Designing a minibinder against a Bacillaceae response regulator

The target is a DNA-binding response regulator from Bacillaceae, possibly just one domain of the full protein.

Target sequence: MGKRILVAEDEVRISHLLKMYLERETYTVELVADGELALKKALSESFDLIILDILMPGRDGFSVLEEVRKTKTTPVIMLSAKGESQDLKRGEELGANEYILKPFSPRDVVTKINALLS

Its site includes a helix bearing Arg13, Ile14, His16, Leu17, Met20, Tyr21 and Arg24, the nearby Glu11, and a loop from Lys102 to Ser105 that leads into Pro106 and Arg107. A 72-residue minibinder faces it mainly with two helices.

Starting binder: NPAREAAIRRAAILIHQMESAAEDILRDVKPGSEERKRMIAFVKEVLNDLLKTVKDDPELVKRAKKILKMLD

In silico complex, binder last:
């Protein structure tokens, strides 16, 4: 059984794409489509890495990251449709490990995850 | 219509995302594998559904159809 990855992304076609690619690398992938469920799972379950979209219904990705970082150092990759410098700086200040802009190369995402979990 | 325009913009983002995925699949996933067949089928399904949303936008239709042809 490989490592467990939580993917928090409200666009299910994107999260399903990620799951397909990550499962090729023998990762176990759990998908959530809103920020409140993302936070609940991140705190109550053990994940080796979290992929976290900034814009989600309920709780946004920055808020999820902020709460997770109160108790956990789990690697977090942020997904963003916008590459604004203030979002990048805020994610860094809150403890994100990587940033990926949409549209992304699924291969590049896998490469970043492999590096973070090596 | 603002709701319609937002739906088209969202579909455009997905079409671009599916293009990036298609390029990666063709480059990285072994030809003839069941995994590649499943991944291509998924991308095609998404694109065919998006064509319904963007049917009145000729540039997006052309882009989606180009990706579909690339995956044939």
């Amino acid at each position: 059984m490989g490592k467990r990855i939580l993917v928090a992304e409200d666009e299910v076609r994107i999260s399903h794409l990620l799951k397909m690619y990550l499962e090729r690398e023998t990762y176990t992938v759990e998908l959530v489509a809103d920020g409140e469920l993302a936070l609940k799972k991140a705190l109550s379950e053990s994940f080796d890495l979290i992929i976290l979209d900034i814009l989600m219904p309920g709780r946004d990705g920055f808020s999820v990251l902020e709460e997770v970082r109160k108790t956990k150092t789990t690697p977090v990759i942020m997904l963003s449709a916008k590459g604004e410098s203030q979002d990048l700086k805020r994610g860094e200040e809150l403890g994100a490990n990587e940033y990926i802009l949409k549209p992304f190369s699924p291969r590049d995402v896998v490469t970043k995850i492999n590096a973070l979990l090596s | 219509n603002p709701a319609r325009e937002a739906a088209i913009r969202r579909a455009a983002i997905l079409i671009h995302q599916m293009e990036s995925a298609a390029e990666d699949i063709l480059r990285d996933v072994k030809p003839g594998s069941e995994e590649r067949k499943r991944m291509i089928a998924f991308v095609k399904e998404v694109l065919n559904d998006l064509l319904k949303t963007v049917k009145d936008d000729p540039e997006l239709v052309k882009r989606a159809k180009k990706i579909l042809k690339m995956l044939d």

All structures and effects described here come from computation rather than experiment. Swaps are always in the binder, and each mutant is compared with its parent, the best design up to that point.

1. What does Q17E do in the binder's first helix? The predicted effect is strongly negative, and no reliable bound arrangement emerges. The binder's Gln17 rests against target Leu17, Pro103 and Phe104 and hydrogen-bonds to the Phe104 backbone. Glutamate cannot donate such a bond, and its charge is probably costly among these nonpolar neighbors.

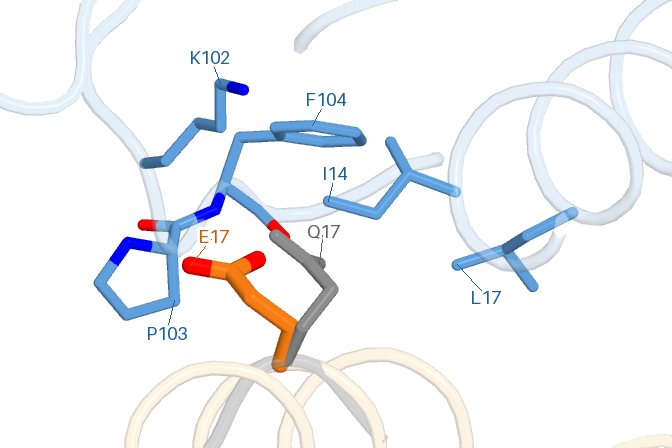
Q17E, overlaid on the parent's pose near target Leu17, Pro103 and Phe104, with the old side chain gray, the new one orange and target residues blue. These views use one predicted model apiece and draw its polar contacts as dashes; the text counts only contacts that most of the models share.

2. How does S20T/D28E fare? Predicted binding is essentially unchanged. The binder's residue 20 trades a hydrogen bond to the target's Phe104 backbone for contact with Ser105, while the longer Glu28 keeps the salt bridge to target Arg107. Small losses at target Tyr21 and Arg24 may offset any gain. The parent stays.

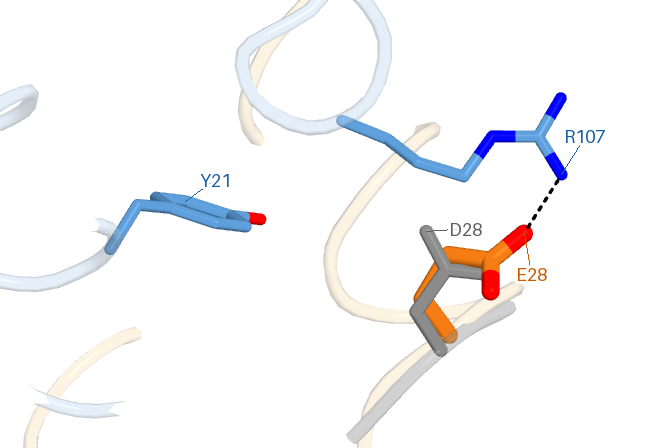
D28E beside target Tyr21 and Arg107.

3. What comes of P2S/M39F? Predicted affinity is about the same, so neither swap is kept. The binder's residue 2 has no lasting contact with the target in either form. In the second helix, Phe39 covers target Met20, Tyr21 and Arg24 just as methionine does.

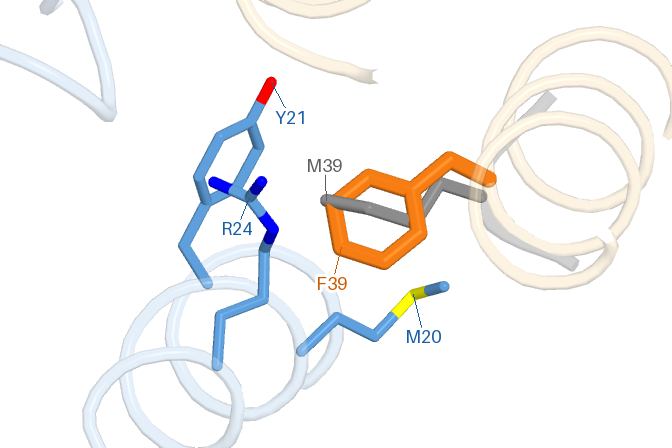
M39F against target Met20, Tyr21 and Arg24.

4. And the combination D28F/M39F? This mutant is expected to be a stronger binder and becomes the parent. The binder's Phe28 gives up the salt bridge and lies against target Arg107, whose flat, charged end can suit an aromatic ring. Phe39 keeps methionine's partners. The previous mutant points toward Phe28 as the source of the gain, but that swap is never tested alone.

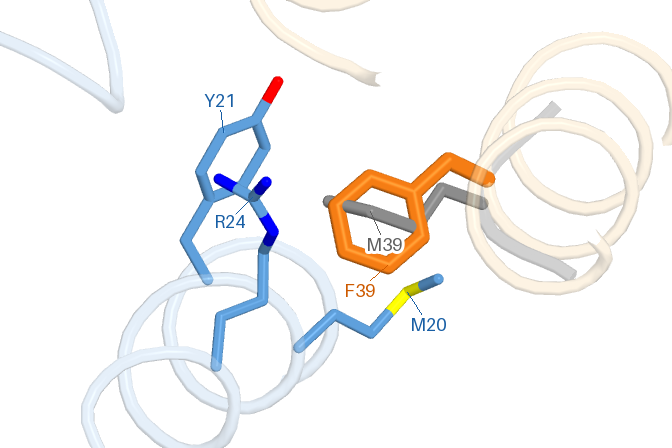
M39F with target Met20, Tyr21 and Arg24.

5. What happens with S20K/F39W? Predicted binding is weaker, and both swaps are dropped. The binder's Lys20 touches target Phe104 but lacks serine's hydrogen bond to its backbone, while Trp39 meets the same three target residues as phenylalanine. The lost bond, the added charge or the bulkier ring could be responsible.

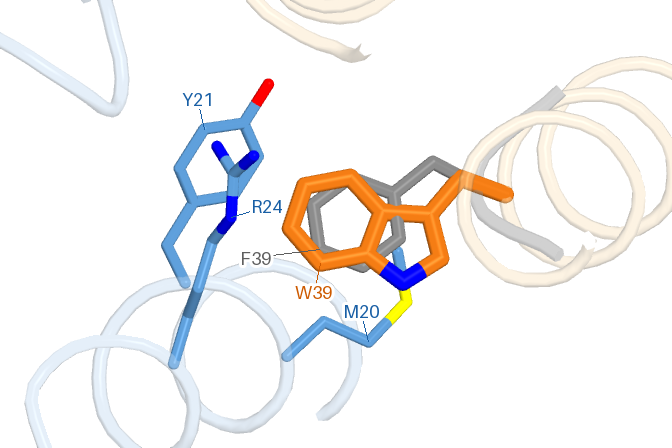
F39W against target Met20, Tyr21 and Arg24.

6. Does V46I, one added carbon in the second helix, make a difference? The predicted effect is negative. Isoleucine still touches target Arg13, but the binder's Phe42 loses that contact and its Ser20 loses the bond to the target's Phe104 backbone. The larger side chain may nudge the binder out of position, so valine stays.

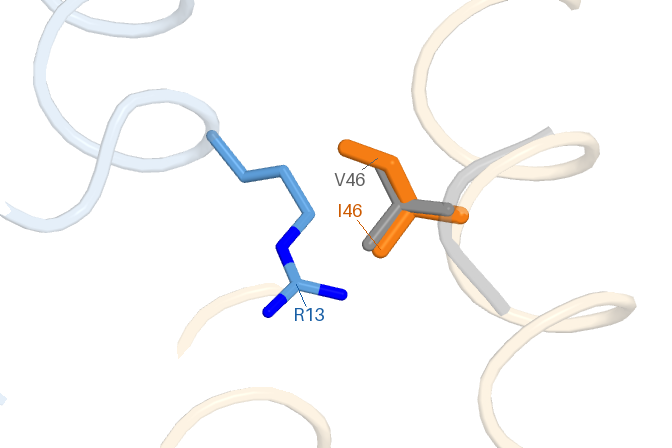
V46I next to target Arg13.

7. How does L14F/F39R compare? Predicted affinity is far lower, with no dependable model of the complex. In the parent, Leu14 fits against target Glu11, Arg13 and Ile14, and Phe39 covers the patch around target Met20. A ring at 14 may be too bulky, and arginine at 39 would bring a like charge toward target Arg24.

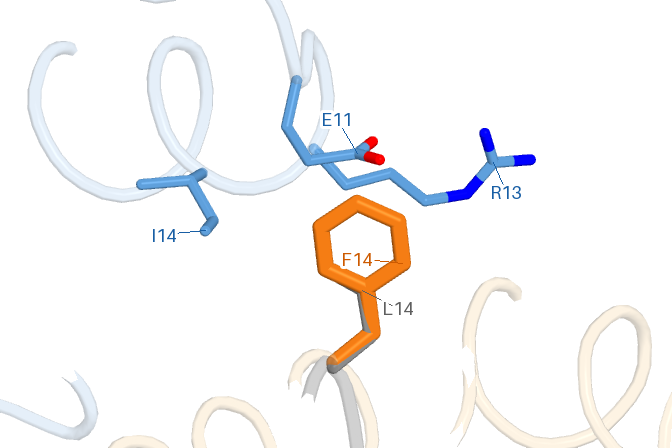
L14F, overlaid on the parent's pose near target Glu11, Arg13 and Ile14.

8. What about Q17R? This mutant is expected to be a much weaker binder, and its placement on the target is uncertain. Arginine replaces the glutamine that sits among target Leu17, Pro103 and Phe104. Together with Q17E, it suggests that this largely nonpolar spot accepts neither charge.

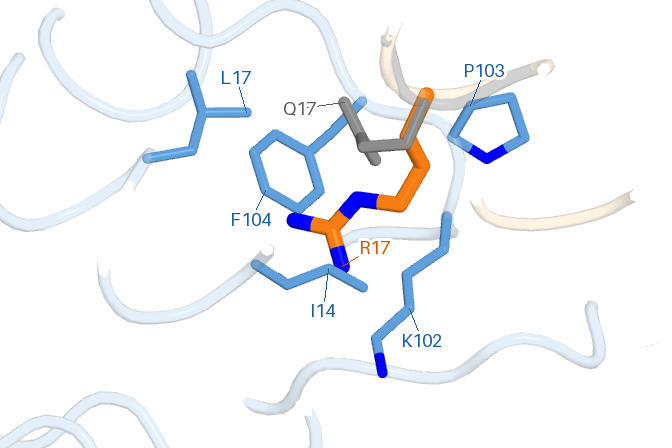
Q17R, overlaid on the parent's pose near target Leu17, Pro103 and Phe104.

9. What follows from D24T in the first helix? Predicted binding is much weaker. The binder's Asp24 touches target Tyr21, Pro106 and Arg107 and hydrogen-bonds to Ser105 and the Arg107 backbone. Threonine retains only the Tyr21 contact. Aspartate's carboxylate seems well suited to these hydrogen-bond donors and the nearby positive charge.

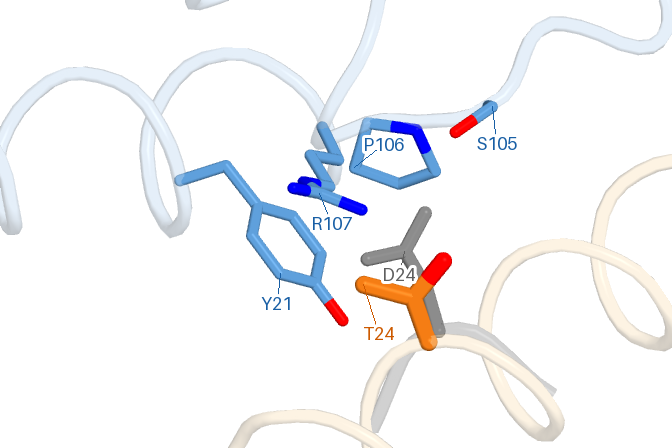
D24T among target Tyr21, Ser105, Pro106 and Arg107.

10. Where does V29D/F39Y lead? The predicted effect is neutral, and the parent stays. In the binder's loop, Val29 only grazes the target, whereas Asp29 forms a salt bridge with target Arg24. The binder's Glu35 loses its own bridge to that arginine, so one pairing apparently replaces another. Tyr39 keeps phenylalanine's contacts.

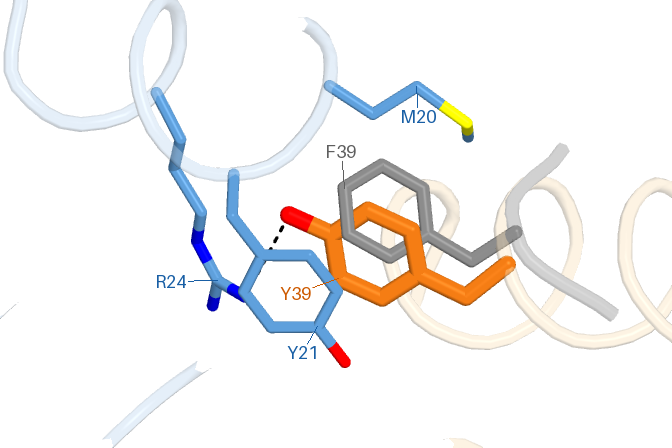
F39Y against target Met20, Tyr21 and Arg24.

11. How does V29M/D49Q turn out? Predicted affinity is higher, and both swaps are carried forward. The binder's Met29 settles against target Tyr21 and Arg24, which valine hardly reaches. Gln49 replaces a salt bridge to target Arg13 with a hydrogen bond, and binder Asp24 loses its bond to target Ser105. Fuller packing from the loop is a plausible cause, though the swaps cannot be separated.

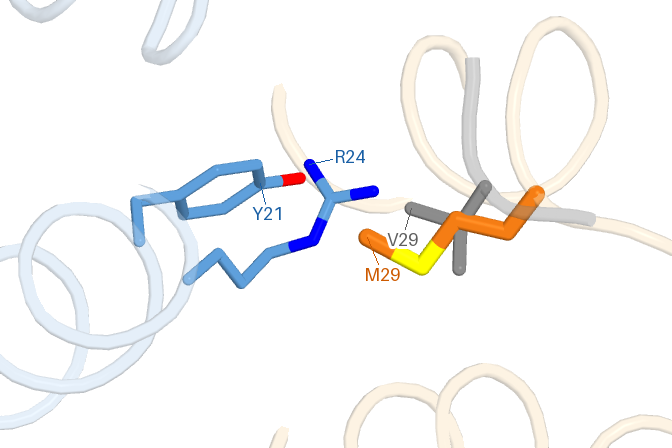
V29M beside target Tyr21 and Arg24.

12. What is the result of L14A/F39W? The predicted effect is strongly negative, and the binder finds no convincing position. Alanine removes most of the side chain that meets target Glu11, Arg13 and Ile14. Trp39 still allows a modelled complex in mutant 5, which casts suspicion on Ala14, although the parent and accompanying swap differ.

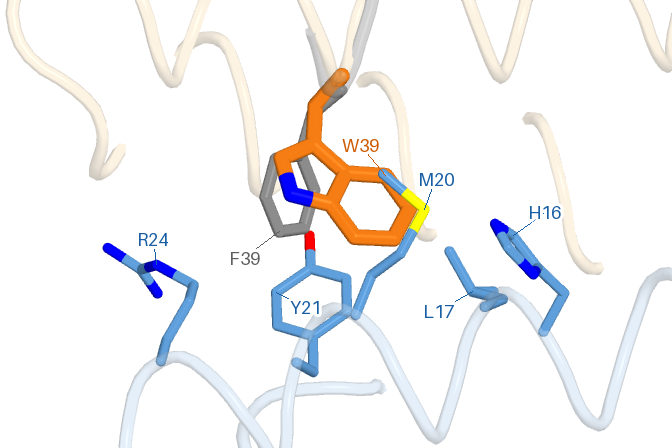
F39W, overlaid on the parent's pose near target Leu17, Met20, Tyr21 and Arg24.

13. What do the two acids of L14E/F39D do? Predicted binding is far weaker. The binder's Glu14 does form a salt bridge with target Arg13, and Asp39 forms one with target Arg24 plus a hydrogen bond to Tyr21. However, the ring's packing on target Met20, Tyr21 and Arg24 disappears, and binder Asp24 and Met29 lose Tyr21. The new ion pairs apparently cannot repay the loss of nonpolar cover.

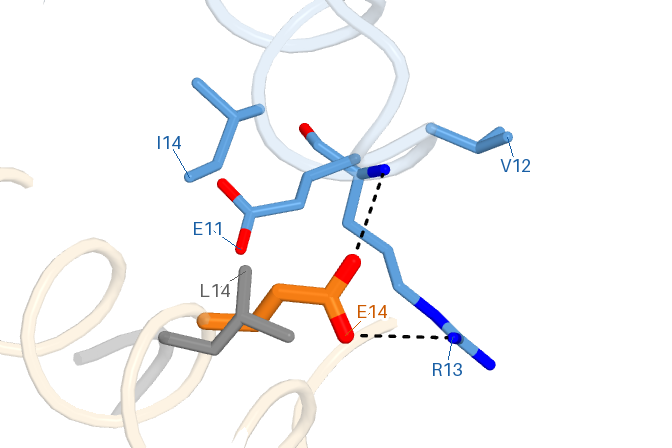
L14E near target Glu11, Arg13 and Ile14.

14. How does D24Y/E35K perform? It is expected to be a far weaker binder, and no trustworthy complex results. In this parent, Asp24 hydrogen-bonds to target Tyr21 and pairs with Arg107, while Glu35 pairs with target Arg24. Both acids vanish at once, and the bulky tyrosine or a lysine facing arginine could add to the cost.

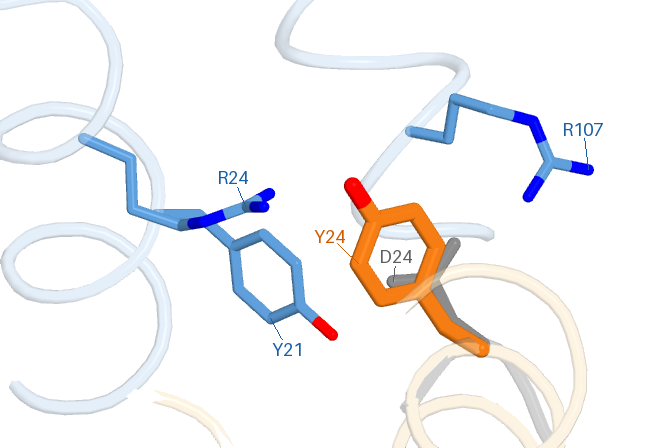
D24Y, overlaid on the parent's pose near target Tyr21, Arg24 and Arg107.

15. What does F39H/Q49L bring? Predicted affinity is lower, so the parent is retained. The binder's His39 reaches target Met20 and Tyr21 but no longer Arg24. Leu49 cannot make glutamine's hydrogen bond and scarcely meets target Arg13. Binder Asp24 also shifts its hydrogen bonding from target Tyr21 to Ser105 and the Arg107 backbone. Either swap may contribute.

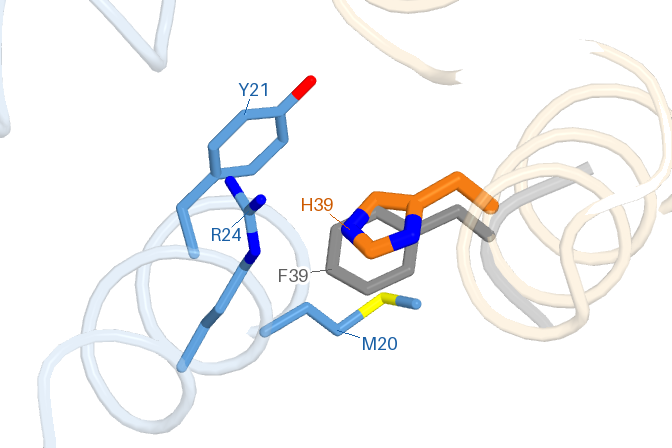
F39H against target Met20, Tyr21 and Arg24.

16. What happens with Q17I? The predicted effect is positive, and this mutant becomes the parent. Isoleucine gives up the backbone hydrogen bond and the contact with target Leu17, but nestles among target Ile14, Pro103, Phe104 and Pro106. The binder's Ile13 and Met18 also gain contacts, with target Pro103 and Leu17 respectively. A hydrophobic side chain appears to suit this pocket, which fits the poor predictions for both charged swaps.

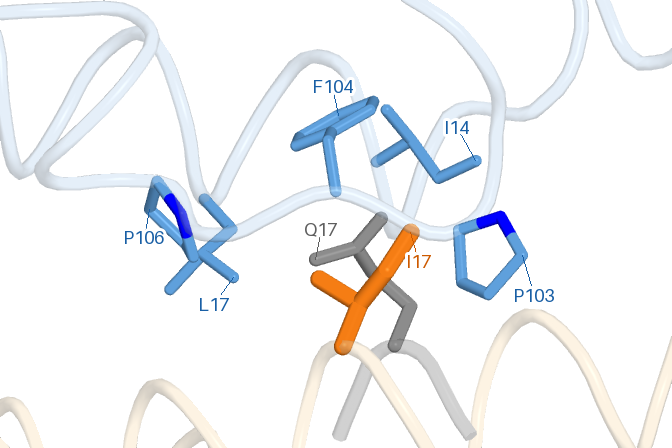
Q17I among target Ile14, Leu17, Pro103, Phe104 and Pro106.

17. How about E35W/F39V? Predicted binding hardly changes, and the parent stays. The binder's smaller Val39 touches only target Met20. Trp35 forfeits the salt bridge but covers target Tyr21 and Arg24 and hydrogen-bonds to the Met20 backbone. The ring gained at one position seems to make up for the ring lost at the other.

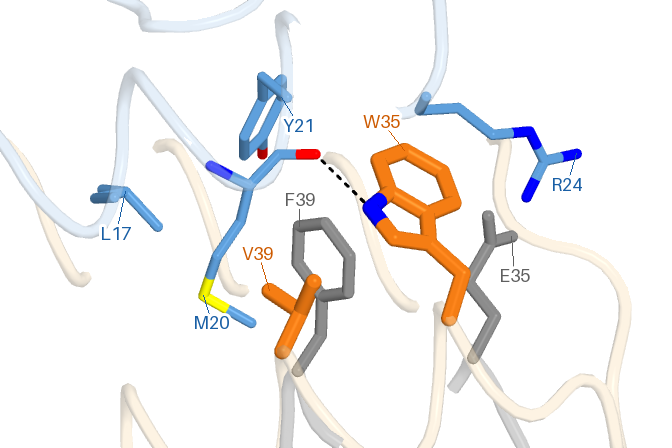
E35W/F39V beside target Leu17, Met20, Tyr21 and Arg24.

18. What is the effect of D24M/F39A? Predicted affinity is much lower. The binder's Met24 lies against target Tyr21, Pro106 and Arg107 but lacks aspartate's hydrogen bond to Tyr21. Ala39 only brushes target Met20, with no new ring nearby to compensate, and binder Ile17 loses target Pro106. Both swaps plausibly matter.

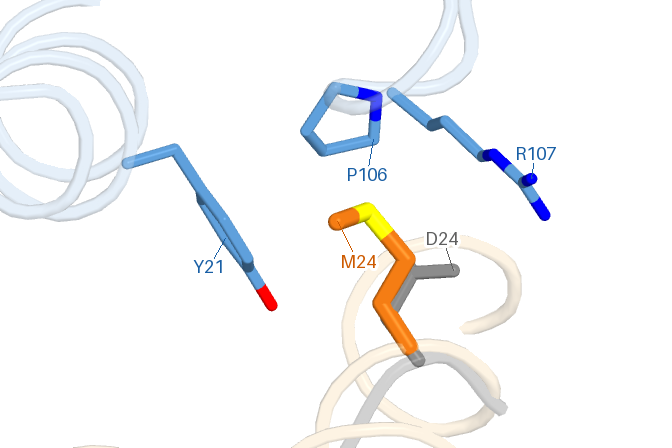
D24M near target Tyr21, Pro106 and Arg107.

The best design overall is mutant 16, which carries Q17I/D28F/V29M/M39F/D49Q. It is expected to be a much stronger binder than the starting design, and its interface is modelled with confidence.

Final binder: NPAREAAIRRAAILIHIMESAAEDILRFMKPGSEERKRFIAFVKEVLNQLLKTVKDDPELVKRAKKILKMLD

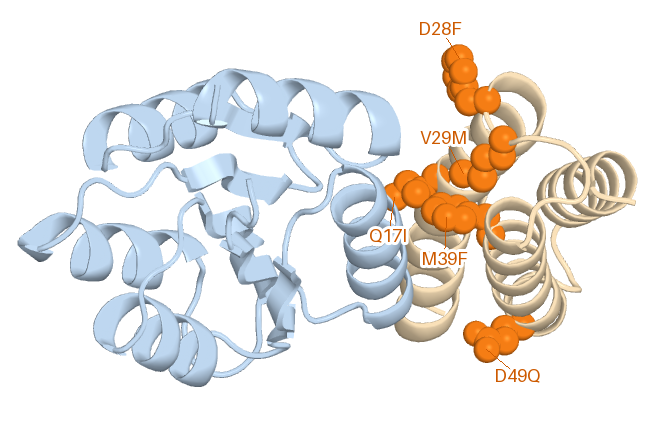
The final complex, with the target pale blue, the binder pale orange and side chains that differ from the start shown as orange spheres.

What does this target want from a binder? The predictions favor a nonpolar center with a few polar anchors. On the binder's first helix, that means isoleucine at 17 for the pocket by target Pro103 and Phe104, leucine at 14 against target Ile14, and aspartate at 24 between target Tyr21 and Arg107. Phe28 on target Arg107 and Met29 on target Arg24 are also favored, though each arrives with another swap.

On the second helix, the predictions favor a sizeable nonpolar or aromatic side chain at 39 over target Met20, Tyr21 and Arg24, unless a ring at 35 shares the work. Binder Phe42, never varied, spans target Arg13, His16, Leu17 and Met20, while a compact Val46 and a polar Gln49 meet Arg13.

The predictions argue against a charge at binder position 17, extra bulk at 46 and replacing Asp24. Changes to Leu14 also look risky, although all are tested alongside a swap at 39. Despite the site's many arginines, trading nonpolar packing for salt bridges brings no predicted gain in binding.